Scientist: The target is Topoisomerase I damage affected protein 2, from Wallemia: MEEAQQENETINAREKFDVEKLRPIMRRVLNAELTNASYEDLDKESTTRIAHKIKQAMLELSPSDYKYIVLVNASKNNNQGGRVDASMHWEMDADTFVQDIYQSDLLICSSIAFAIRL

The starting minibinder is: PRRRRFKLNGVVVETVENDRGNITEITLYVLYRGATSDEDYIIIKINIEPPPGATAFSVSTVDVIQ

Computed backbone of the complex, before any changes:
Amino acid sequence: MEEAQQENETINAREKFDVEKLRPIMRRVLNAELTNASYEDLDKESTTRIAHKIKQAMLELSPSDYKYIVLVNASKNNNQGGRVDASMHWEMDADTFVQDIYQSDLLICSSIAFAIRL
Amino acid sequence: PRRRRFKLNGVVVETVENDRGNITEITLYVLYRGATSDEDYIIIKINIEPPPGATAFSVSTVDVIQ
Repeated sequence: MEEAQQENETINAREKFDVEKLRPIMRRVLNAELTNASYEDLDKESTTRIAHKIKQAMLELSPSDYKYIVLVNASKNNNQGGRVDASMHWEMDADTFVQDIYQSDLLICSSIAFAIRL
Repeated sequence: PRRRRFKLNGVVVETVENDRGNITEITLYVLYRGATSDEDYIIIKINIEPPPGATAFSVSTVDVIQ
């Protein structure tokens, strides 16, 4: 008589990249790499190291079929403002984008991480 | 403005550089796994407004893995 109760939520559940776990890791990486750094100490190796550490954290959080893209941009802080804005066109159910900005008197560094389902 | 285009692990990257050598725009073209044609890209555009008076020292890294 009783139909088997269907657990439809398991069929529709999608593994999503956990941006909430990534966000504090990004903050920690930026702080660890950039605290006390001056603008003149930055080079491509510096931003590459930051991007690599963030990407490694993303791989550890969700190793499934994602393409990970990490953008790191650093510039001198002249106390005159500046901004980094991202806009995207993608499928609604592939929603992963995290940005964090490190700012000191000496430099501004924006880090943007995308997880895009393959 | 100077425009450059290159490819990283299947992602096309396009940058725009202003007259001071600062990158002000980065566009990523990413082919979705479920795409049925090469025209089905996810387009991600990052706009960067450097502080006034910034000199040509803007360091950017794009790192891509599958």

Colleague: All structures and binding outcomes here are computed, not measured.

Scientist: Would glutamate in place of the binder's Phe57 make binding worse or better?

Colleague: Neither, by prediction, so the start remains the incumbent. This loop residue keeps its backbone hydrogen bond to target Tyr39, and glutamate also rests against that tyrosine. The phenyl ring seems dispensable.

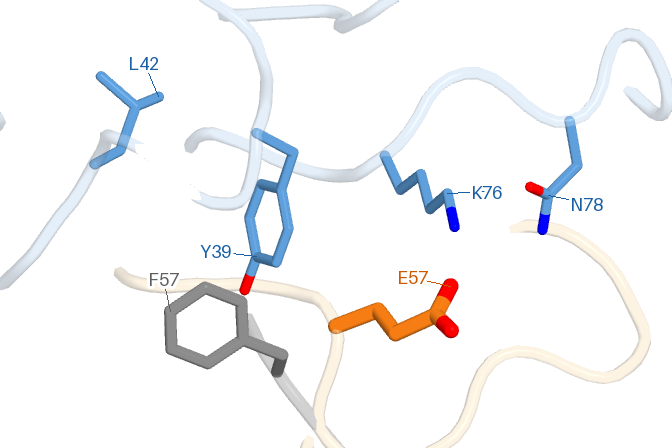
Glutamate (orange) in place of Phe57 (gray), with target Tyr39, Leu42, Lys76 and Asn78 in blue. Dashes in these pictures mark polar contacts in a single prediction; the text goes by what most predictions agree on, which may be fewer bonds.

Scientist: True or false: asparagine in place of Thr61 changes binding very little.

Colleague: False; predicted binding deteriorates. In strand 5, Thr61 nestles against target Thr47 and Thr48, hydrogen-bonds to both, and pairs its backbone with target Val72. The variant cannot be placed reliably, suggesting that polarity alone doesn't reproduce threonine's fit.

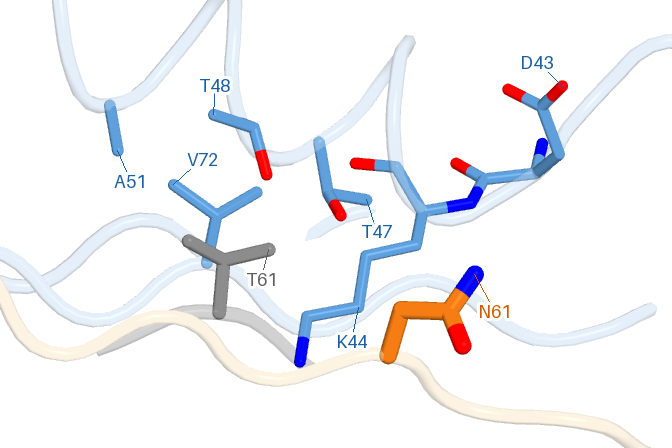
Asparagine in place of Thr61, overlaid on the earlier pose, with target Thr47, Thr48 and Val72.

Scientist: I only have budget for improvements. Does aspartate in place of Val30 qualify?

Colleague: It doesn't; modelled binding is flat. This strand 3 position loses its packing against target Lys67 and Ile116. New contacts may compensate, including a salt bridge from binder Arg33 to target Asp95.

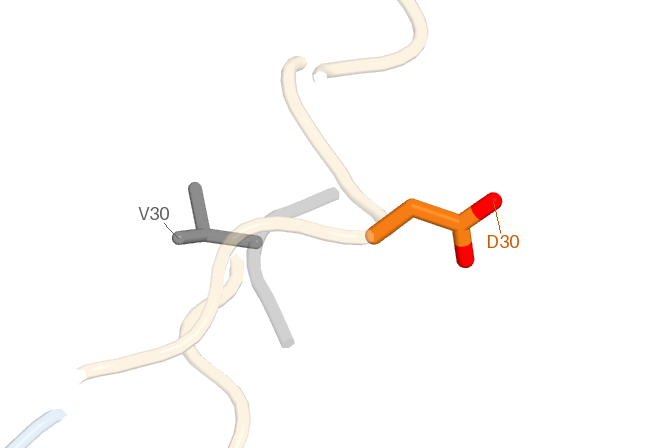
Aspartate in place of Val30, with the old binder overlaid on the new pose.

Scientist: Would tyrosine in place of Phe57 hurt or help?

Colleague: Neither, in the predictions. Tyrosine lies against target Tyr39, Leu42 and Asp43 and pairs its backbone with Ala74, while binder Arg33 leaves target Leu118. Extra local contact needn't bring a net gain.

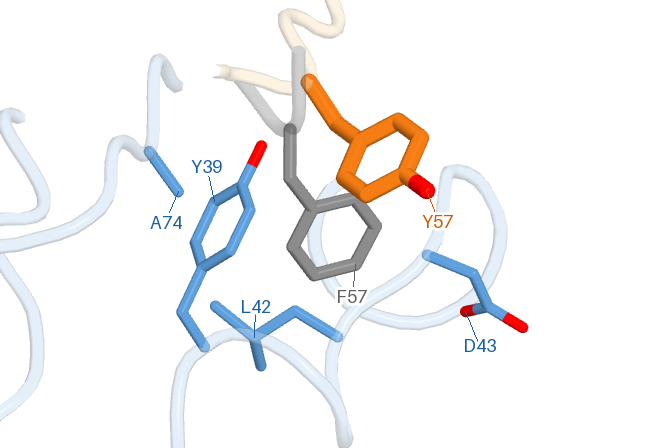
Tyrosine in place of Phe57, the old binder overlaid on the new pose, with target Tyr39, Leu42, Asp43 and Ala74.

Scientist: True or false: proline in place of Leu28 makes little difference.

Colleague: False; predicted binding falls sharply. Leu28 only grazes target Ile69, Leu71 and Phe114, yet the variant has no dependable placement. Proline lacks a backbone amide hydrogen and may disrupt strand 3.

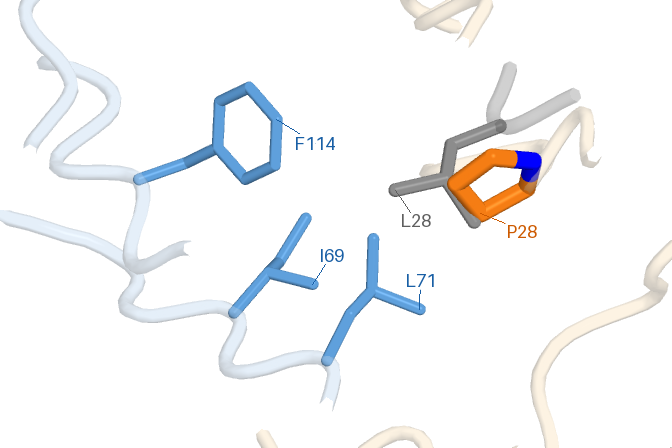
Proline in place of Leu28, with target Ile69, Leu71 and Phe114.

Scientist: Does valine in place of Ile48 earn a share of my budget?

Colleague: It doesn't; expected binding goes down. Ile48, in strand 4, just brushes target Asn73 and Val84, and with the shorter valine the docking becomes uncertain. Such faint contacts don't explain the loss.

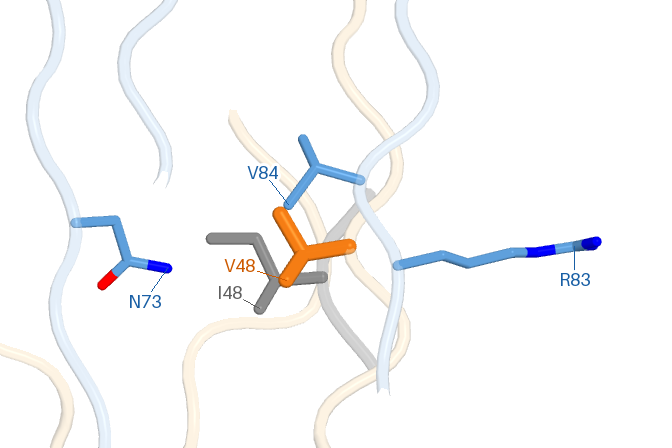
Valine in place of Ile48, with target Asn73, Arg83 and Val84.

Scientist: Would proline in place of Thr61 be worse or better?

Colleague: Worse, as modelled, and no convincing complex emerges. Proline has neither threonine's hydroxyl for target Thr47 and Thr48 nor an amide hydrogen to offer Val72, which probably undermines the strand pairing.

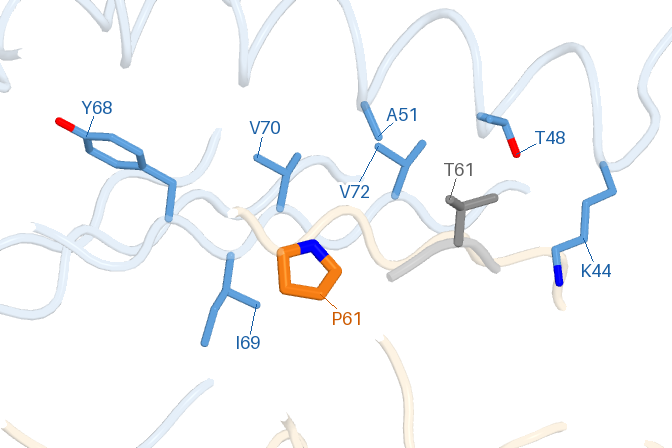
Proline in place of Thr61, overlaid on the earlier pose, with target Thr48, Val70 and Val72.

Scientist: True or false: glutamate in place of Leu28 leaves binding much the same.

Colleague: False; computed binding deteriorates greatly, and the pose is uncertain. Glutamate brings charge where leucine sat near the target's hydrophobic Ile69, Leu71 and Phe114. Together with the proline trial, this suggests Leu28 supports the binder's fold beside that patch.

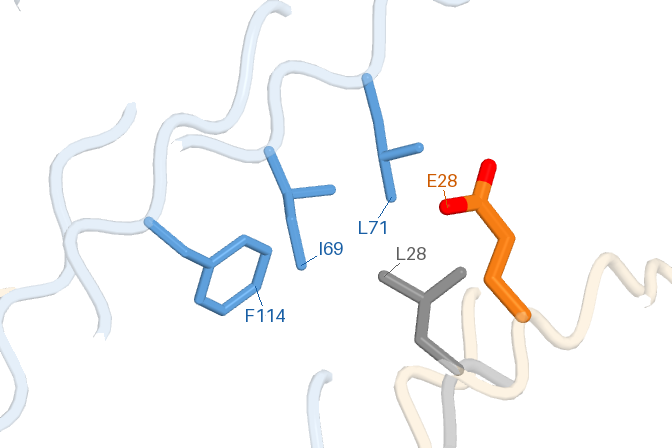
Glutamate in place of Leu28, with target Ile69, Leu71 and Phe114.

Scientist: Does leucine in place of Asp63 qualify as an improvement?

Colleague: It qualifies; predicted binding goes up greatly, making this the incumbent. Asp63, in strand 5, formed a salt bridge with target Lys55 and paired with Val70. Leucine instead packs against target Leu71, and the pose shifts: binder Val62 takes over Thr61's pairing with target Val72. The strand apparently slips by a residue, setting a greasy side chain on the target's hydrophobic sheet.

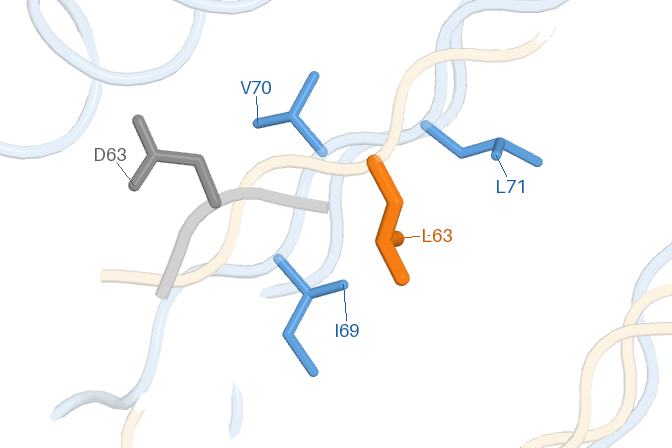
Leucine in place of Asp63, the old binder overlaid on the new pose, with target Ile69, Val70 and Leu71.

Scientist: Would threonine in place of Ile48, together with isoleucine in place of Val62, be worse or better?

Colleague: Far worse than the incumbent, by prediction. Position 48 still meets target Val84, but the pose shifts, and position 62 trades target Thr47, Thr48 and the Val72 pairing for Leu71. The strand's alignment may be upset, though neither mutation can be blamed alone.

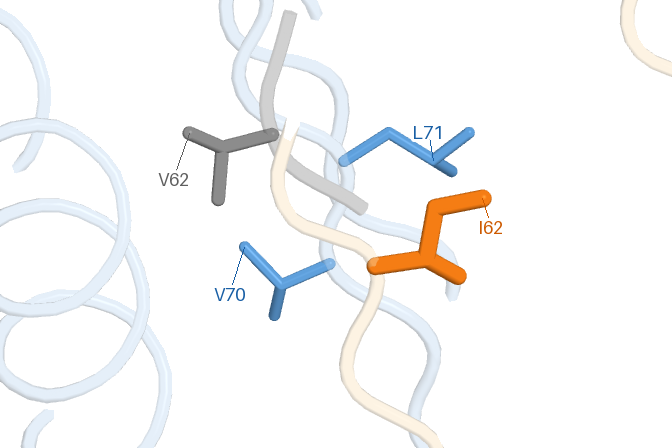
Isoleucine in place of Val62, the old binder overlaid on the new pose, with target Val70 and Leu71.

Scientist: True or false: alanine in place of Ile42 changes little.

Colleague: False; modelled binding improves, and this becomes the incumbent. Either residue in strand 4 touches target Trp90, but binder Tyr32 now hydrogen-bonds to target Asp95 and the Glu91 backbone, and binder Arg33 no longer sits near the like-charged target Arg117. Less bulk may let that binder loop settle.

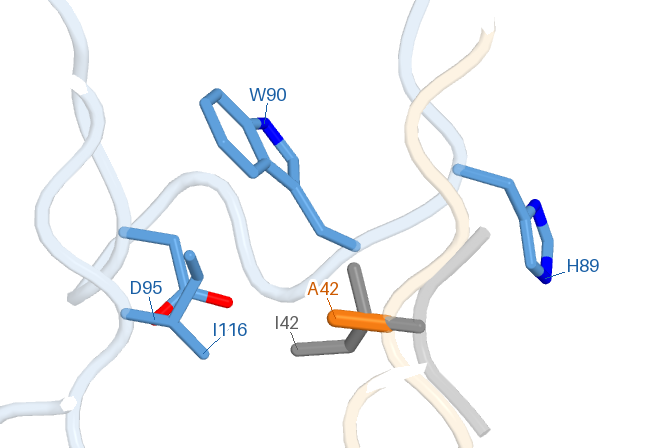
Alanine in place of Ile42, with target His89, Trp90, Asp95 and Ile116.

Scientist: Is histidine in place of Ile44 worth my budget?

Colleague: It isn't; predicted binding drops steeply. From strand 4, Ile44 fits among target Met88, Trp90, Phe114 and Ile116. Histidine loses Met88 and Trp90, so its flat, polar ring seems ill suited to this hydrophobic cluster.

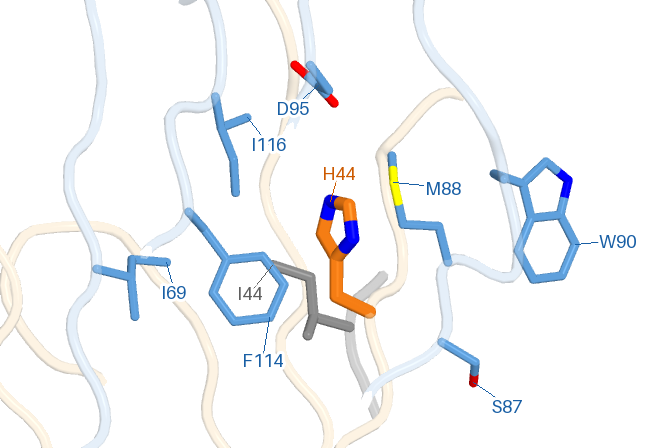
Histidine in place of Ile44, with target Met88, Trp90, Phe114 and Ile116.

Scientist: Would valine in place of Ser60 weaken binding or strengthen it?

Colleague: Weaken it, the predictions say. Ser60, in strand 5, hydrogen-bonds to target Thr47 and, through its backbone, to Tyr39 and Ala74. Valine loses these bonds and only skims target Val72. A small side chain with a hydroxyl probably matters here.

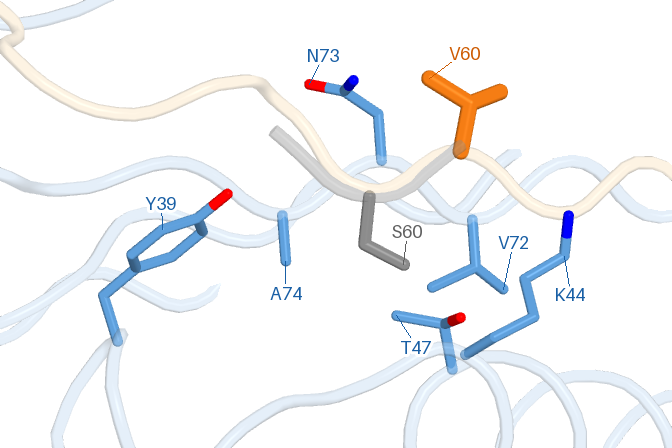
Valine in place of Ser60, with target Tyr39, Thr47, Val72 and Ala74.

Scientist: True or false: alanine in place of Val30 has little effect.

Colleague: True, as computed, so the incumbent stays. Valine's packing against target Lys67 and Ile116 dwindles to a light touch on Ile116. As with aspartate earlier, those contacts appear expendable.

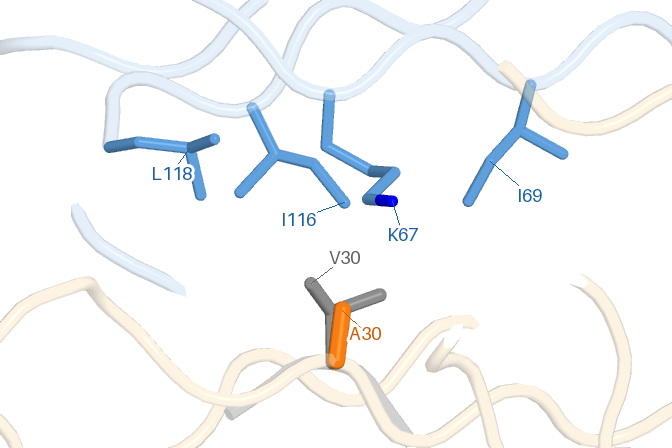
Alanine in place of Val30, with target Lys67, Ile69, Ile116 and Leu118.

Scientist: Does glutamate in place of Phe57, plus aspartate in place of Ser58, qualify for funding?

Colleague: It does; expected binding goes up, giving a new incumbent. Phe57 hardly reached target Tyr39, whereas Glu57 bonds to it through the backbone. Position 58 remains at the fringe, near target Lys76, so added negative charge might help. Glutamate alone was neutral, but in the earlier pose, so neither mutation can take the credit.

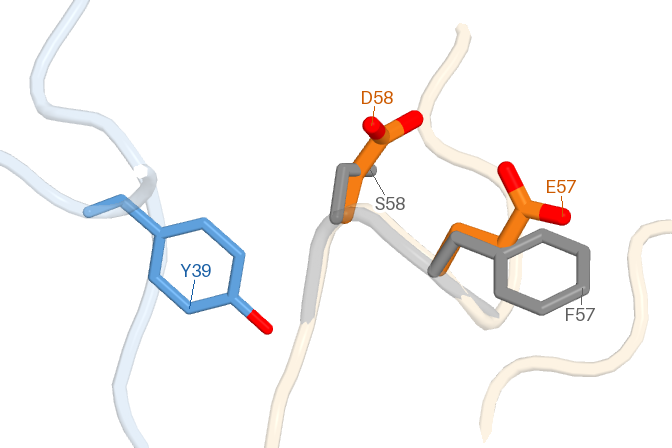
Glutamate in place of Phe57 and aspartate in place of Ser58, with target Tyr39.

Scientist: Would phenylalanine in place of Arg33 be worse or better?

Colleague: Neither, by prediction, and the incumbent stands. This loop position loses its salt bridge to target Asp65 but still leans on target Leu118, suggesting the bridge adds little.

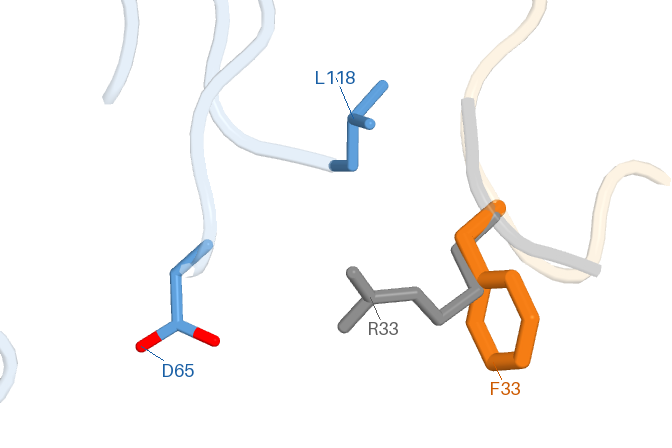
Phenylalanine in place of Arg33, with target Asp65 and Leu118.

Scientist: Which design is best overall?

Colleague: The one carrying Leu63, Ala42, Glu57 and Asp58, predicted to bind far better than the start: PRRRRFKLNGVVVETVENDRGNITEITLYVLYRGATSDEDYAIIKINIEPPPGATAEDVSTVLVIQ

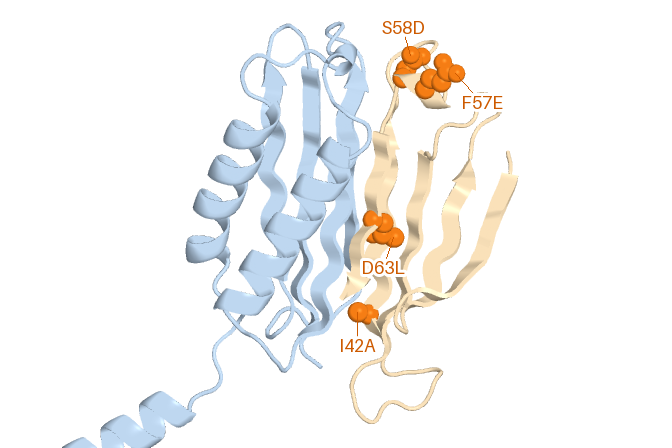
The final complex, with the target pale blue, the binder pale orange and side chains that differ from the start as orange spheres.

Scientist: What does this target want from a binder?

Colleague: The predictions favor backbone pairing along both binder strand 4, with target Gly82 to His89, and strand 5, with target Tyr68 to Ala74. They favor hydrophobic side chains over the target's sheet, notably binder Ile44 in the cluster around target Trp90 and binder Leu63 on target Leu71. Toward the target's helix, they favor a small hydroxyl at binder position 60, with Val62 and Val64 packed alongside. Elsewhere on the binder, they prefer a small residue at 42, an acidic pair at 57 and 58, and keeping Leu28 and Ile48, while 30 and 33 tolerate the changes tried. They disfavor proline at 28 or 61, charge at 28, a polar ring at 44 and valine at 60.